# Mutating a minibinder against a haloacid dehalogenase domain-containing hydrolase from Desulfobacterales

Target sequence: MIHINIPGAGEKQIHHLVFDYNGTIAIDGVLIPGVREALQSLAGRVACHVITADTFGFVTQQVSDIDCDVVIISPGDQARQKQQFIAALGADQTLCAGNGVNDVLMLKQAAIGIAVLQEEGLAAGALAAADLVVKDILDVFALLDTRERIMATLRN

Starting binder sequence: SLKILILDDKIILEIDFEEYVEIEYDGKRIYIYIYDENGELLMEIIRKNKKGKKIKIVLKKKQ

The two are predicted to dock like this:
Amino acid sequence: MIHINIPGAGEKQIHHLVFDYNGTIAIDGVLIPGVREALQSLAGRVACHVITADTFGFVTQQVSDIDCDVVIISPGDQARQKQQFIAALGADQTLCAGNGVNDVLMLKQAAIGIAVLQEEGLAAGALAAADLVVKDILDVFALLDTRERIMATLRN
Amino acid sequence: SLKILILDDKIILEIDFEEYVEIEYDGKRIYIYIYDENGELLMEIIRKNKKGKKIKIVLKKKQ
């Protein structure tokens, strides 16, 4: 669990990290360099989840050496299914990252939602729904190591 | 509604009365298929089981 105290928004106890795959931790289906090592370093501190609508097998193979869950959602209303997974974990205990229209609901519901603006782009609705935006997925992991940056940005 | 508690040695699933779960193990990975009240697949959760570890899967019906 990772503690994040945000004046005006209260204490966040993060037990779960949820990452969209394509456009967030991967570009063209391949993990972005540095993500594997960052996810491996979080093992035992938090439960990590990769959530995707993509074909089973490819994502699982890409993260096969990482202690994380792969969550495959069904076709149809993917934004709601991602939101449903966040709610099932406990939205108030979850930090998530995403870039797509399908991430809007989970970004809004999570205790901390992070929009990622990278080579595949960021949906305007996802930007609006998130609490923070970063220009590099590796900055999400850096924020978790230097939580004072989250506090300073989100405090009221 | 669905609740999931994931611990190092335990997975607890709390589902509604009409929902159900199928669980498969292939010797390396645990596959959890969660179906809605209409029998349609809602989501699939895939977890790699740690070598030499037993994992307990607990299914609870809500109310």
């Amino acid at each position: 669990m990772i503690h994040i105290n945000i004046p005006g928004a209260g204490e966040k106890q993060i037990h779960h990290l949820v990452f969209d795959y394509n456009g967030t931790i991967a570009i063209d289906g391949v993990l972005i360099p540095g993500v594997r090592e960052a996810l491996q370093s979080l093992a035992g501190r938090v439960a990590c989840h990769v959530i995707t609508a993509d074909t089973f097998g490819f994502v699982t193979q890409q993260v096969s050496d990482i202690d994380c869950d792969v969550v495959i959602i069904s076709p149809g209303d993917q934004a709601r299914q991602k939101q449903q997974f966040i709610a099932a974990l406990g939205a108030d205990q979850t930090l998530c990252a995403g870039n797509g229209v399908n991430d809007v609901l989970m970004l809004k519901q999570a205790a901390i939602g992070i929009a990622v603006l990278q080579e595949e782009g960021l949906a305007a609705g996802a930007l609006a729904a998130a609490d923070l935006v970063v220009k590099d997925i590796l900055d999400v992991f850096a924020l978790l190591d230097t939580r004072e940056r989250i506090m300073a940005t989100l405090r009221n | 509604s669905l609740k999931i508690l994931i611990l190092d040695d335990k997975i607890i699933l709390e589902i509604d009365f009409e929902e159900y779960v199928e669980i498969e193990y292939d010797g390396k990975r645990i596959y959890i298929y969660i179906y809605d009240e209409n029998g349609e697949l809602l989501m699939e959760i895939i977890r790699k089981n740690k070598k030499g570890k037993k994992i307990k899967i607990v299914l609870k019906k809500k109310q």

All structures and outcomes described here came from computation, and none from experiment.

## L2F/I46V/R47W

In the starting design, the first reference, binder L2 rested on target A88. Binder I46 paired its backbone with target V70 and leaned on I72, while binder R47 formed a salt bridge with target D69. The mutant was predicted to perform far worse than the reference. No reliable pose emerged, so the cause could not be traced.

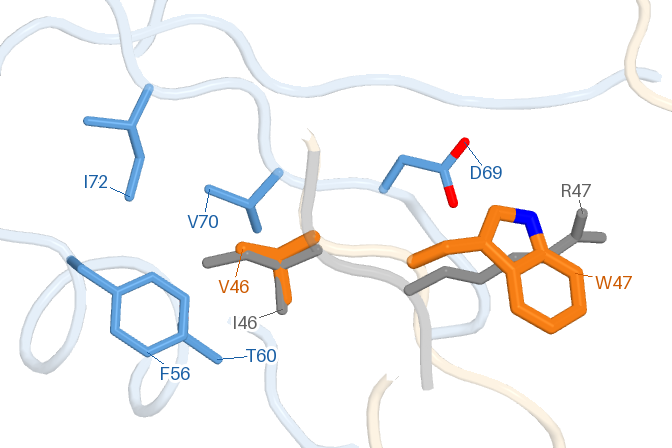
I46V and R47W near target D69, V70 and I72, with old side chains gray, new ones orange and target residues blue. Only one of the repeated predictions is pictured each time, with dashes for its possible hydrogen bonds; the description keeps to bonds found in a majority of the models.

## K3W/Y31W/M43I/I46L

Binder K3 only grazed target A88, Y31 had no lasting contact, M43 lay against target F85, and I46 met target V70 and I72. Upon mutation, the modelled complex formed far less readily. The binder again could not be placed with confidence, leaving each mutation's part unknown.

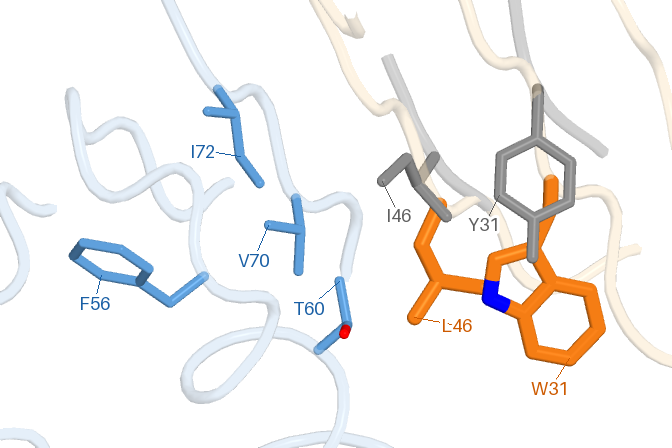
I46L and Y31W, with target F56, T60, V70 and I72.

## I4V/L42F/R47V

Binder I4 nestled against target F85, A88 and L89, L42 skimmed the surface around target S74 and Q81, and R47 paired with target D69. In silico, these mutations lowered affinity. Binder F42 gained hydrogen bonds to target S74 and contact with Q81 and Q84, but V4 kept only target A88 and V47 could form no salt bridge. The losses probably outweighed the gains.

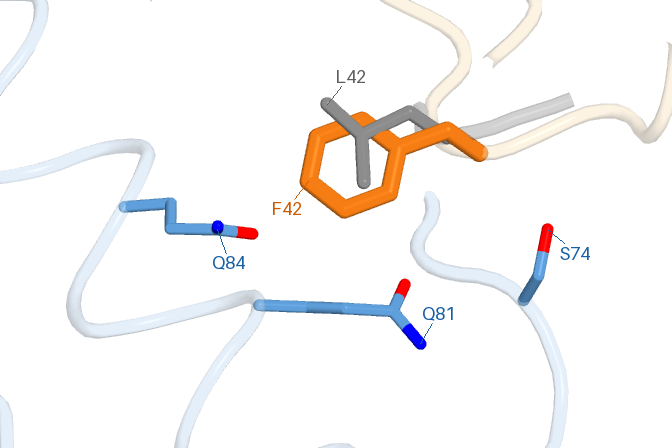
L42F beside target S74, Q81 and Q84.

## L5T

Binder L5, in the first strand, had no steady contact with the target. With threonine there, recognition was predicted to improve, and this variant became the reference. T5 made no steady contact either, so the benefit was presumably indirect, perhaps reflecting threonine's preference for β-strands.

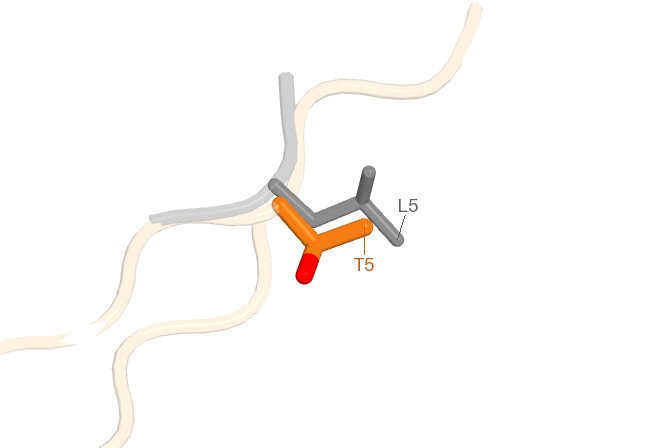
L5T, with no target residue near enough to be drawn.

## I4L/E18D/L42V

Binder I4 touched target F85, A88 and L89, and E18 lay off the interface. In the new reference, binder L42 hydrogen-bonded through its backbone to target S74. This form was predicted to perform on a par with the reference and was not kept. Binder L4 preserved the isoleucine's contacts, while V42 retained the bonds and touched target Q81, as might be expected of conservative exchanges.

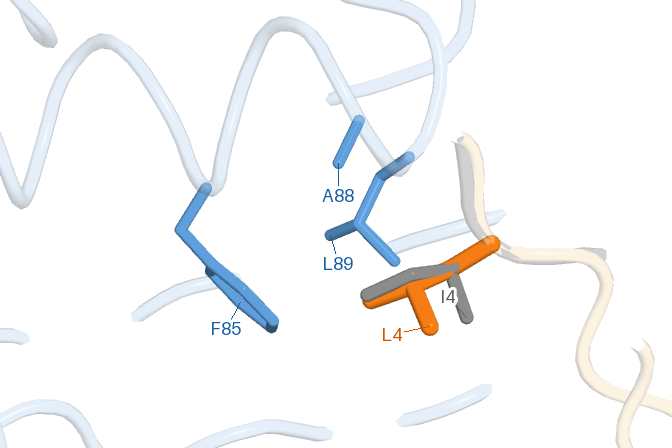
I4L among target F85, A88 and L89.

## R29E/L42Q/E44R/I46L

Binder R29 lay against target T60 and L42 bonded to target S74. Binder E44 and I46 paired their backbones with target I72 and V70, respectively. The mutated complex was computed to form less readily. Strand pairing survived and binder R44 reached target F56, but E29 and Q42 made only glancing contact. Loosening at target T60 and S74 may have been the cost.

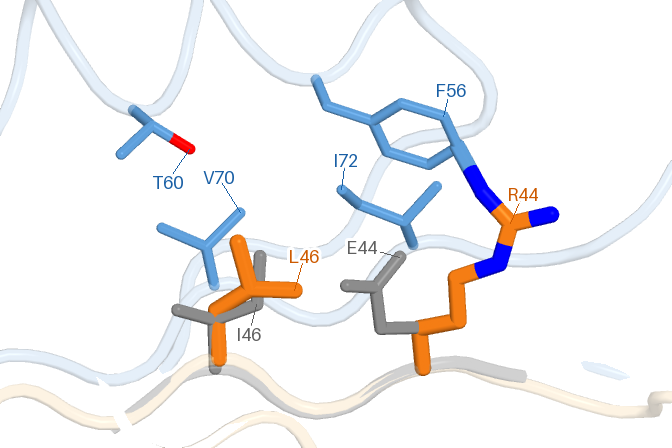
I46L and E44R, with target F56, T60, V70 and I72.

## K3E/R29L/L41E

Binder K3 brushed target A88, R29 met target T60, and the backbone of loop residue L41 bonded to target S74. Modelled affinity fell sharply with these mutations. Binder L29 scarcely reached target T60, and both E41 and its neighbor L42 lost a hydrogen bond to target S74. The added negative charge may also have been unwelcome, although nothing isolated it.

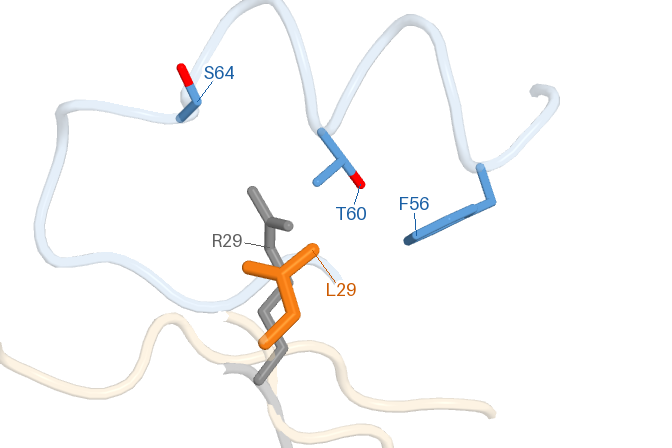
R29L near target F56, T60 and S64.

## L41A

Binder L41 engaged the target through its backbone bond to S74. On trimming it to alanine, predicted recognition deteriorated. The bond persisted, so the contacts did not explain the decline. The larger nonpolar side chain may have helped shape the loop.

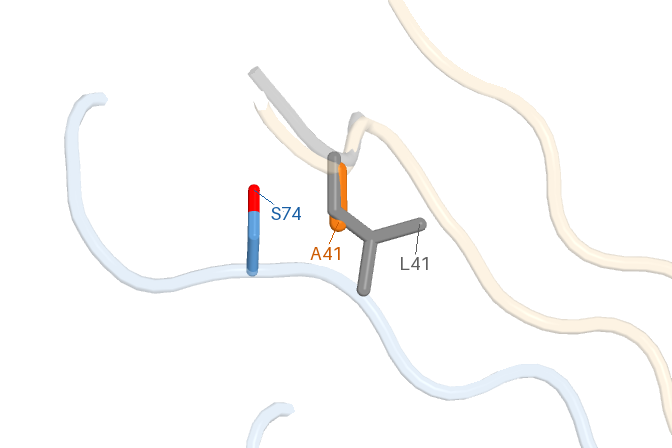
L41A beside target S74.

## K3W/R29N/L42W

Binder K3 lay at the edge of target A88, R29 touched target T60, and L42 paired with target S74. The resulting form performed far worse than the reference in the prediction. Binder W42 met target Q81 and hydrogen-bonded to Q84, but lost the backbone-to-backbone pairing. Binder W3 and N29 held no steady contact, and I46 slipped off target I72. New contacts apparently could not compensate for those lost.

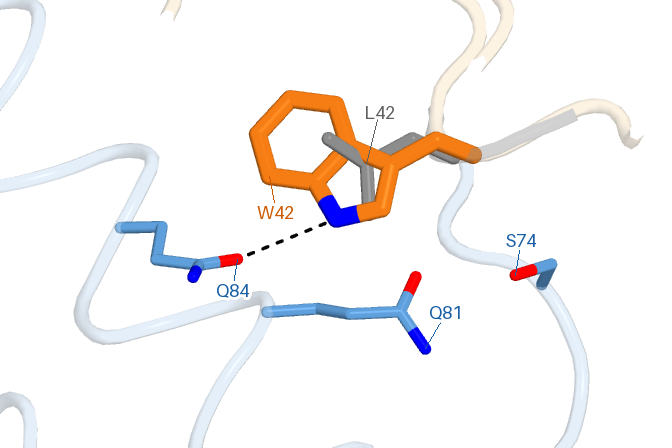
L42W with target S74, Q81 and Q84.

## L2A/K3Q/R29I

Binder L2 covered target A88, K3 grazed it, and R29 rested on target T60. After these mutations, the complex was expected to form much less readily. Binder A2 hardly reached target A88, I29 left T60, and I4 lost L89. Shorter side chains had plausibly weakened separate parts of the interface at once.

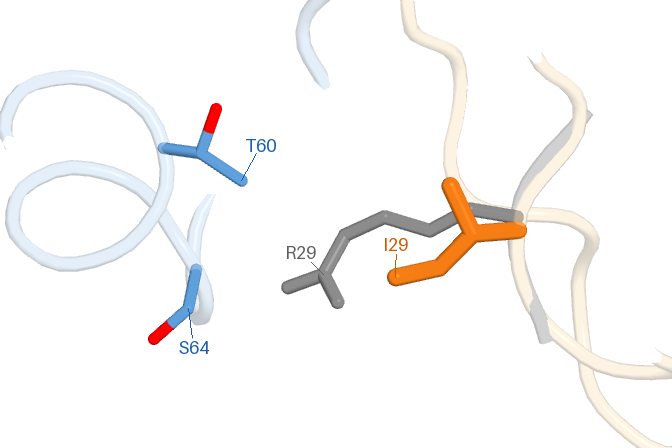
R29I with target T60 and S64.

## I4L/R29Y/L41F

Binder I4 sat against target F85, A88 and L89, R29 against target T60, and L41 bonded to target S74. In silico, the combination raised affinity, and it became the reference.

Binder Y29 kept target T60, while F41 settled against target I73 and bonded through its backbone to Q81. Binder I6 met target H49 and L89, the latter vacated by L4. The gain came even though binder L42 lost a bond to target S74 and binder D8 approached the like-charged target D67. Since I4L had appeared in a neutral variant, the aromatic rings, with their broad packing surfaces, were the likelier contributors, though neither was tested alone.

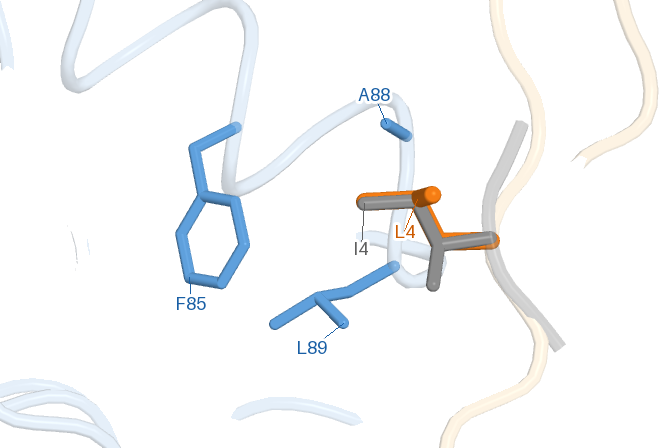
I4L with target F85, A88 and L89.

## E19D/L42V/L59V/K60I

Binder L42 now bonded through its backbone to target Q81, while binder E19, L59 and K60 lay off the interface. With these mutations, recognition was predicted to improve, and all were carried into the new reference. Binder V42 only skimmed target Q81 and Q84, and the others remained out of contact, so the interface offered no explanation. Valine and isoleucine favor strands and may have steadied the binder's fold.

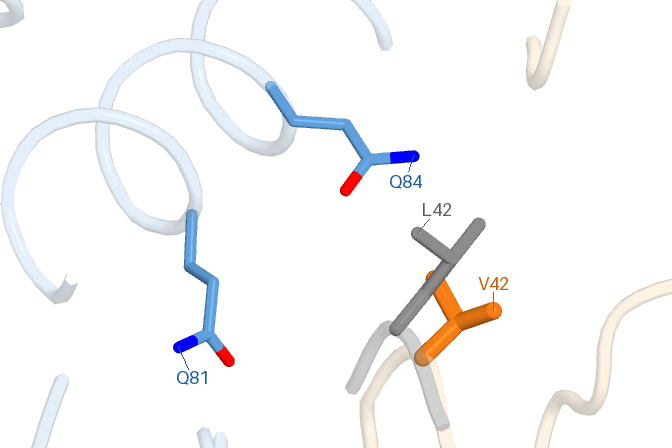
L42V near target Q81 and Q84.

## L2I/L4P/T5L

Binder L2 and L4 both touched target A88, L4 also hydrogen-bonding to its backbone and meeting F85. Binder T5 made no contact. This form was computed to perform far worse than the reference. Binder I2 left the target, and P4 kept its packing but lost the hydrogen bond. Proline lacks an amide hydrogen and distorts strands, making it one suspect alongside the change at position 2 and the reversal of L5T.

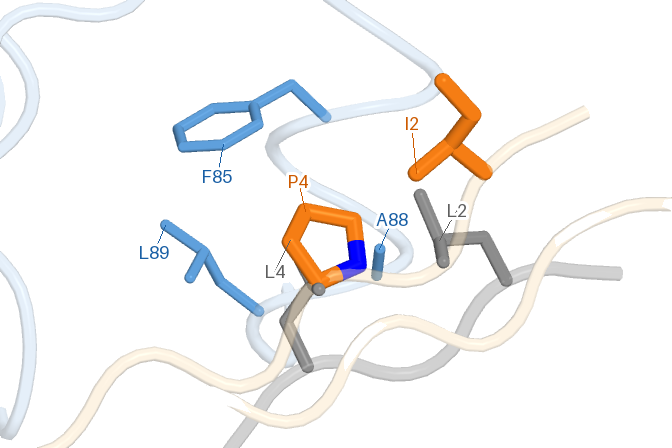
L4P and L2I with target F85, A88 and L89.

## K3N/Y29S/I46W

Binder K3 brushed target A88, Y29 lay on target T60, and I46 met target V70 and I72. Upon mutation, the predicted complex formed far less readily. Binder S29 lost its contact, and W46 kept its backbone pairing but traded target I72 for T60 and V70. Serine was probably too short, and tryptophan perhaps too bulky.

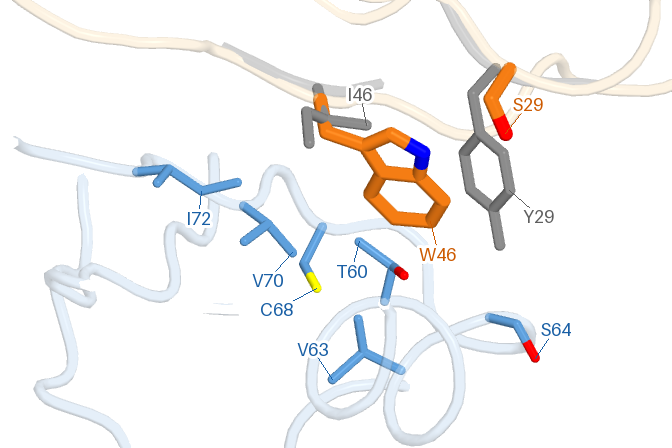
I46W and Y29S with target T60, S64, V70 and I72.

## L4N/I45L/I46M/K48Y

Binder L4 engaged target F85 and A88, I45 grazed target D69 and V70, I46 met V70 and I72, and K48 hydrogen-bonded to the backbone of target S64. These mutations greatly lowered computed affinity. No trustworthy pose remained to show why, although polar asparagine seemed ill suited to the nonpolar patch at target F85.

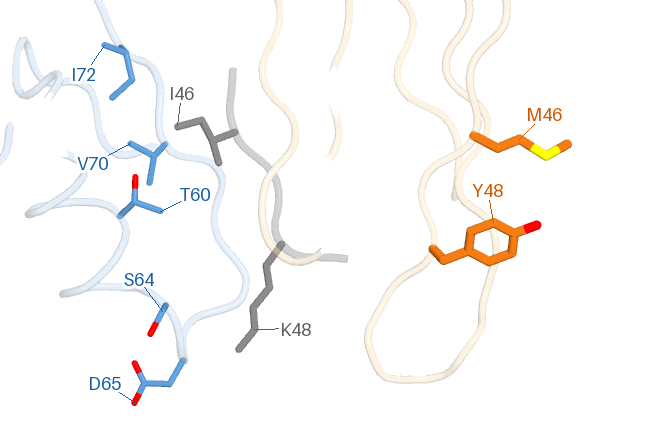
I46M and K48Y laid onto the earlier design's pose, with target T60, S64, D65, V70 and I72.

## L2Q

Binder L2 rested on target A88, in a helix. With glutamine in its place, predicted recognition deteriorated steeply. Binder Q2 made only fleeting contact there, and new packing by binder I6 and M43 did not compensate. Since variants carrying phenylalanine, alanine or isoleucine here had also fared badly, leucine's shape probably mattered as well as its hydrophobicity.

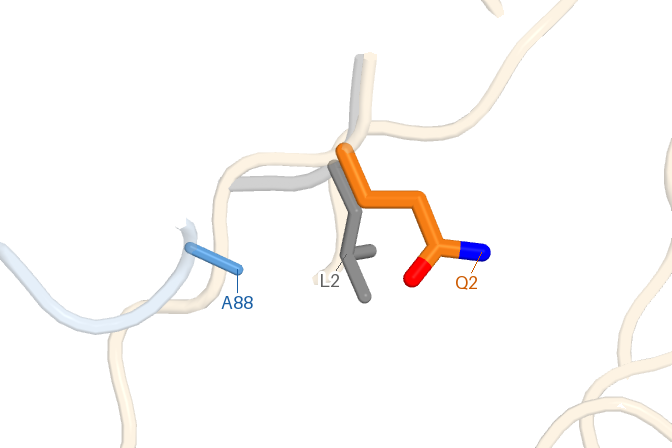
L2Q beside target A88.

## E44L/R47A/K50L

Binder E44 paired with target I72, while binder R47 and K50 formed salt bridges with target D69 and D67, respectively. The mutant's modelled performance was far below that of the reference. Binder L44 kept the pairing and reached target F56, but both salt bridges vanished, and binder I6 lost target H49 and L89. Extra nonpolar contact seemed a poor substitute for charge complementarity.

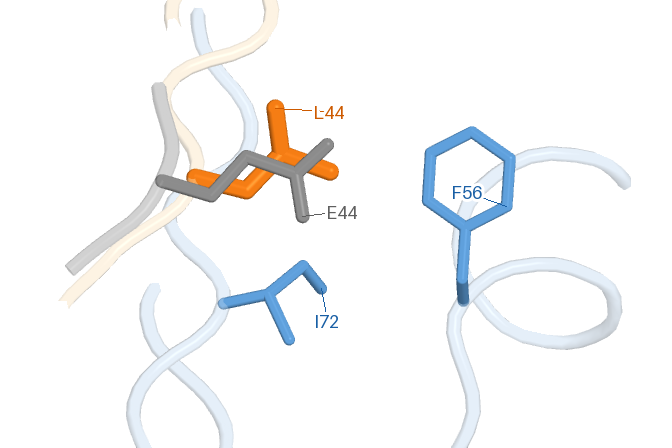
E44L with target F56 and I72.

## Y29F/E44Y/I46V

Binder Y29 touched target T60, while E44 and I46 both leaned on target I72 from the paired strand. With these mutations, the complex was predicted to form less readily. Binder F29 kept target T60 and added S64, and Y44 preserved the glutamate's contacts, but the shorter V46 no longer reached target I72. That gap was one plausible cause, though it was not isolated.

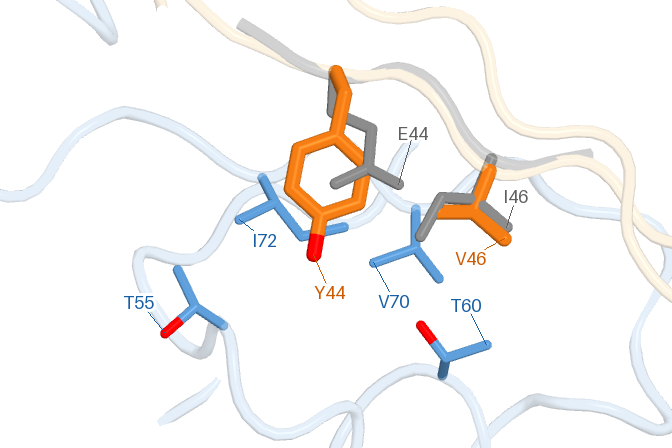
I46V and E44Y with target T55, T60, V70 and I72.

## K3F/F41L/V42E/K48Q

Binder K3 grazed target A88, and V42 skimmed target Q81 and Q84. Binder F41 spread across target I72, I73 and S74, and K48 bonded to the backbone of target S64. In silico, the mutations lowered affinity substantially. Binder E42 paired with target S74, but L41 gave up the ring's packing and Q48 lost the lysine's hydrogen bond. Both losses probably contributed.

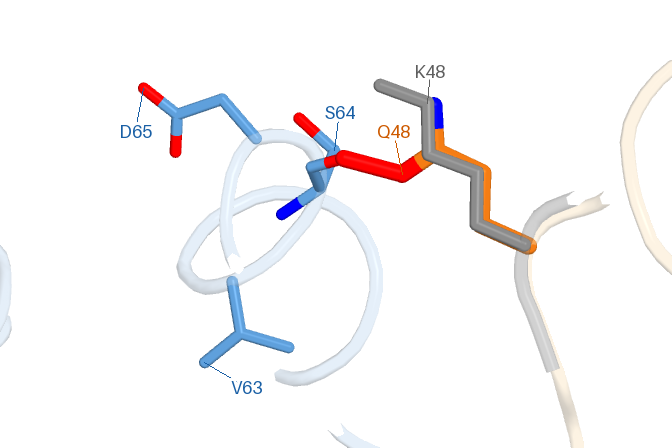
K48Q near target V63, S64 and D65.

## The final design and what the target wants

The best design carried I4L/L5T/E19D/R29Y/L41F/L42V/L59V/K60I. It was predicted to bind far better than the starting design, with a confidently modelled interface.

Final binder sequence: SLKLTILDDKIILEIDFEDYVEIEYDGKYIYIYIYDENGEFVMEIIRKNKKGKKIKIVVIKKQ

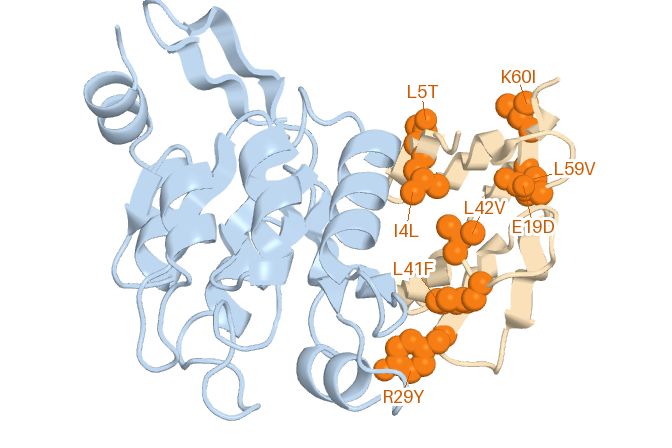
The whole final complex, with the target pale blue, the binder pale orange and side chains that differ from the start as orange spheres.

The predictions favored a binder strand paired with the target's, through the backbones of binder E44 and I46 against target I72 and V70. No variant that replaced either residue improved, and isoleucine at 46 appeared well sized to reach target I72. Beyond this strand, they favored positive side chains: binder R47 and K50 opposite target D69 and D67, and K48 at the backbone of target S64.

Around the target helix bearing F85, A88 and L89, the models preferred nonpolar residues: leucine at binder position 2, leucine or isoleucine at 4, and the original I6 and M43. Aromatic rings appeared to suit binder position 29, over target T60, and position 41, over target I72 to S74. Small, strand-favoring valine was accommodated at binder position 42, and threonine helped at 5 without a steady target contact.

The predictions argued against replacing binder L2, shrinking the side chains at 29 or 41, putting proline or a polar residue at 4, crowding 42 or 46 with tryptophan, and removing the salt bridges. Every variant that replaced binder K3 also fared badly, despite its marginal contact. Only L5T, L41A and L2Q were tested singly, so the other preferences were inferred from mutations made together.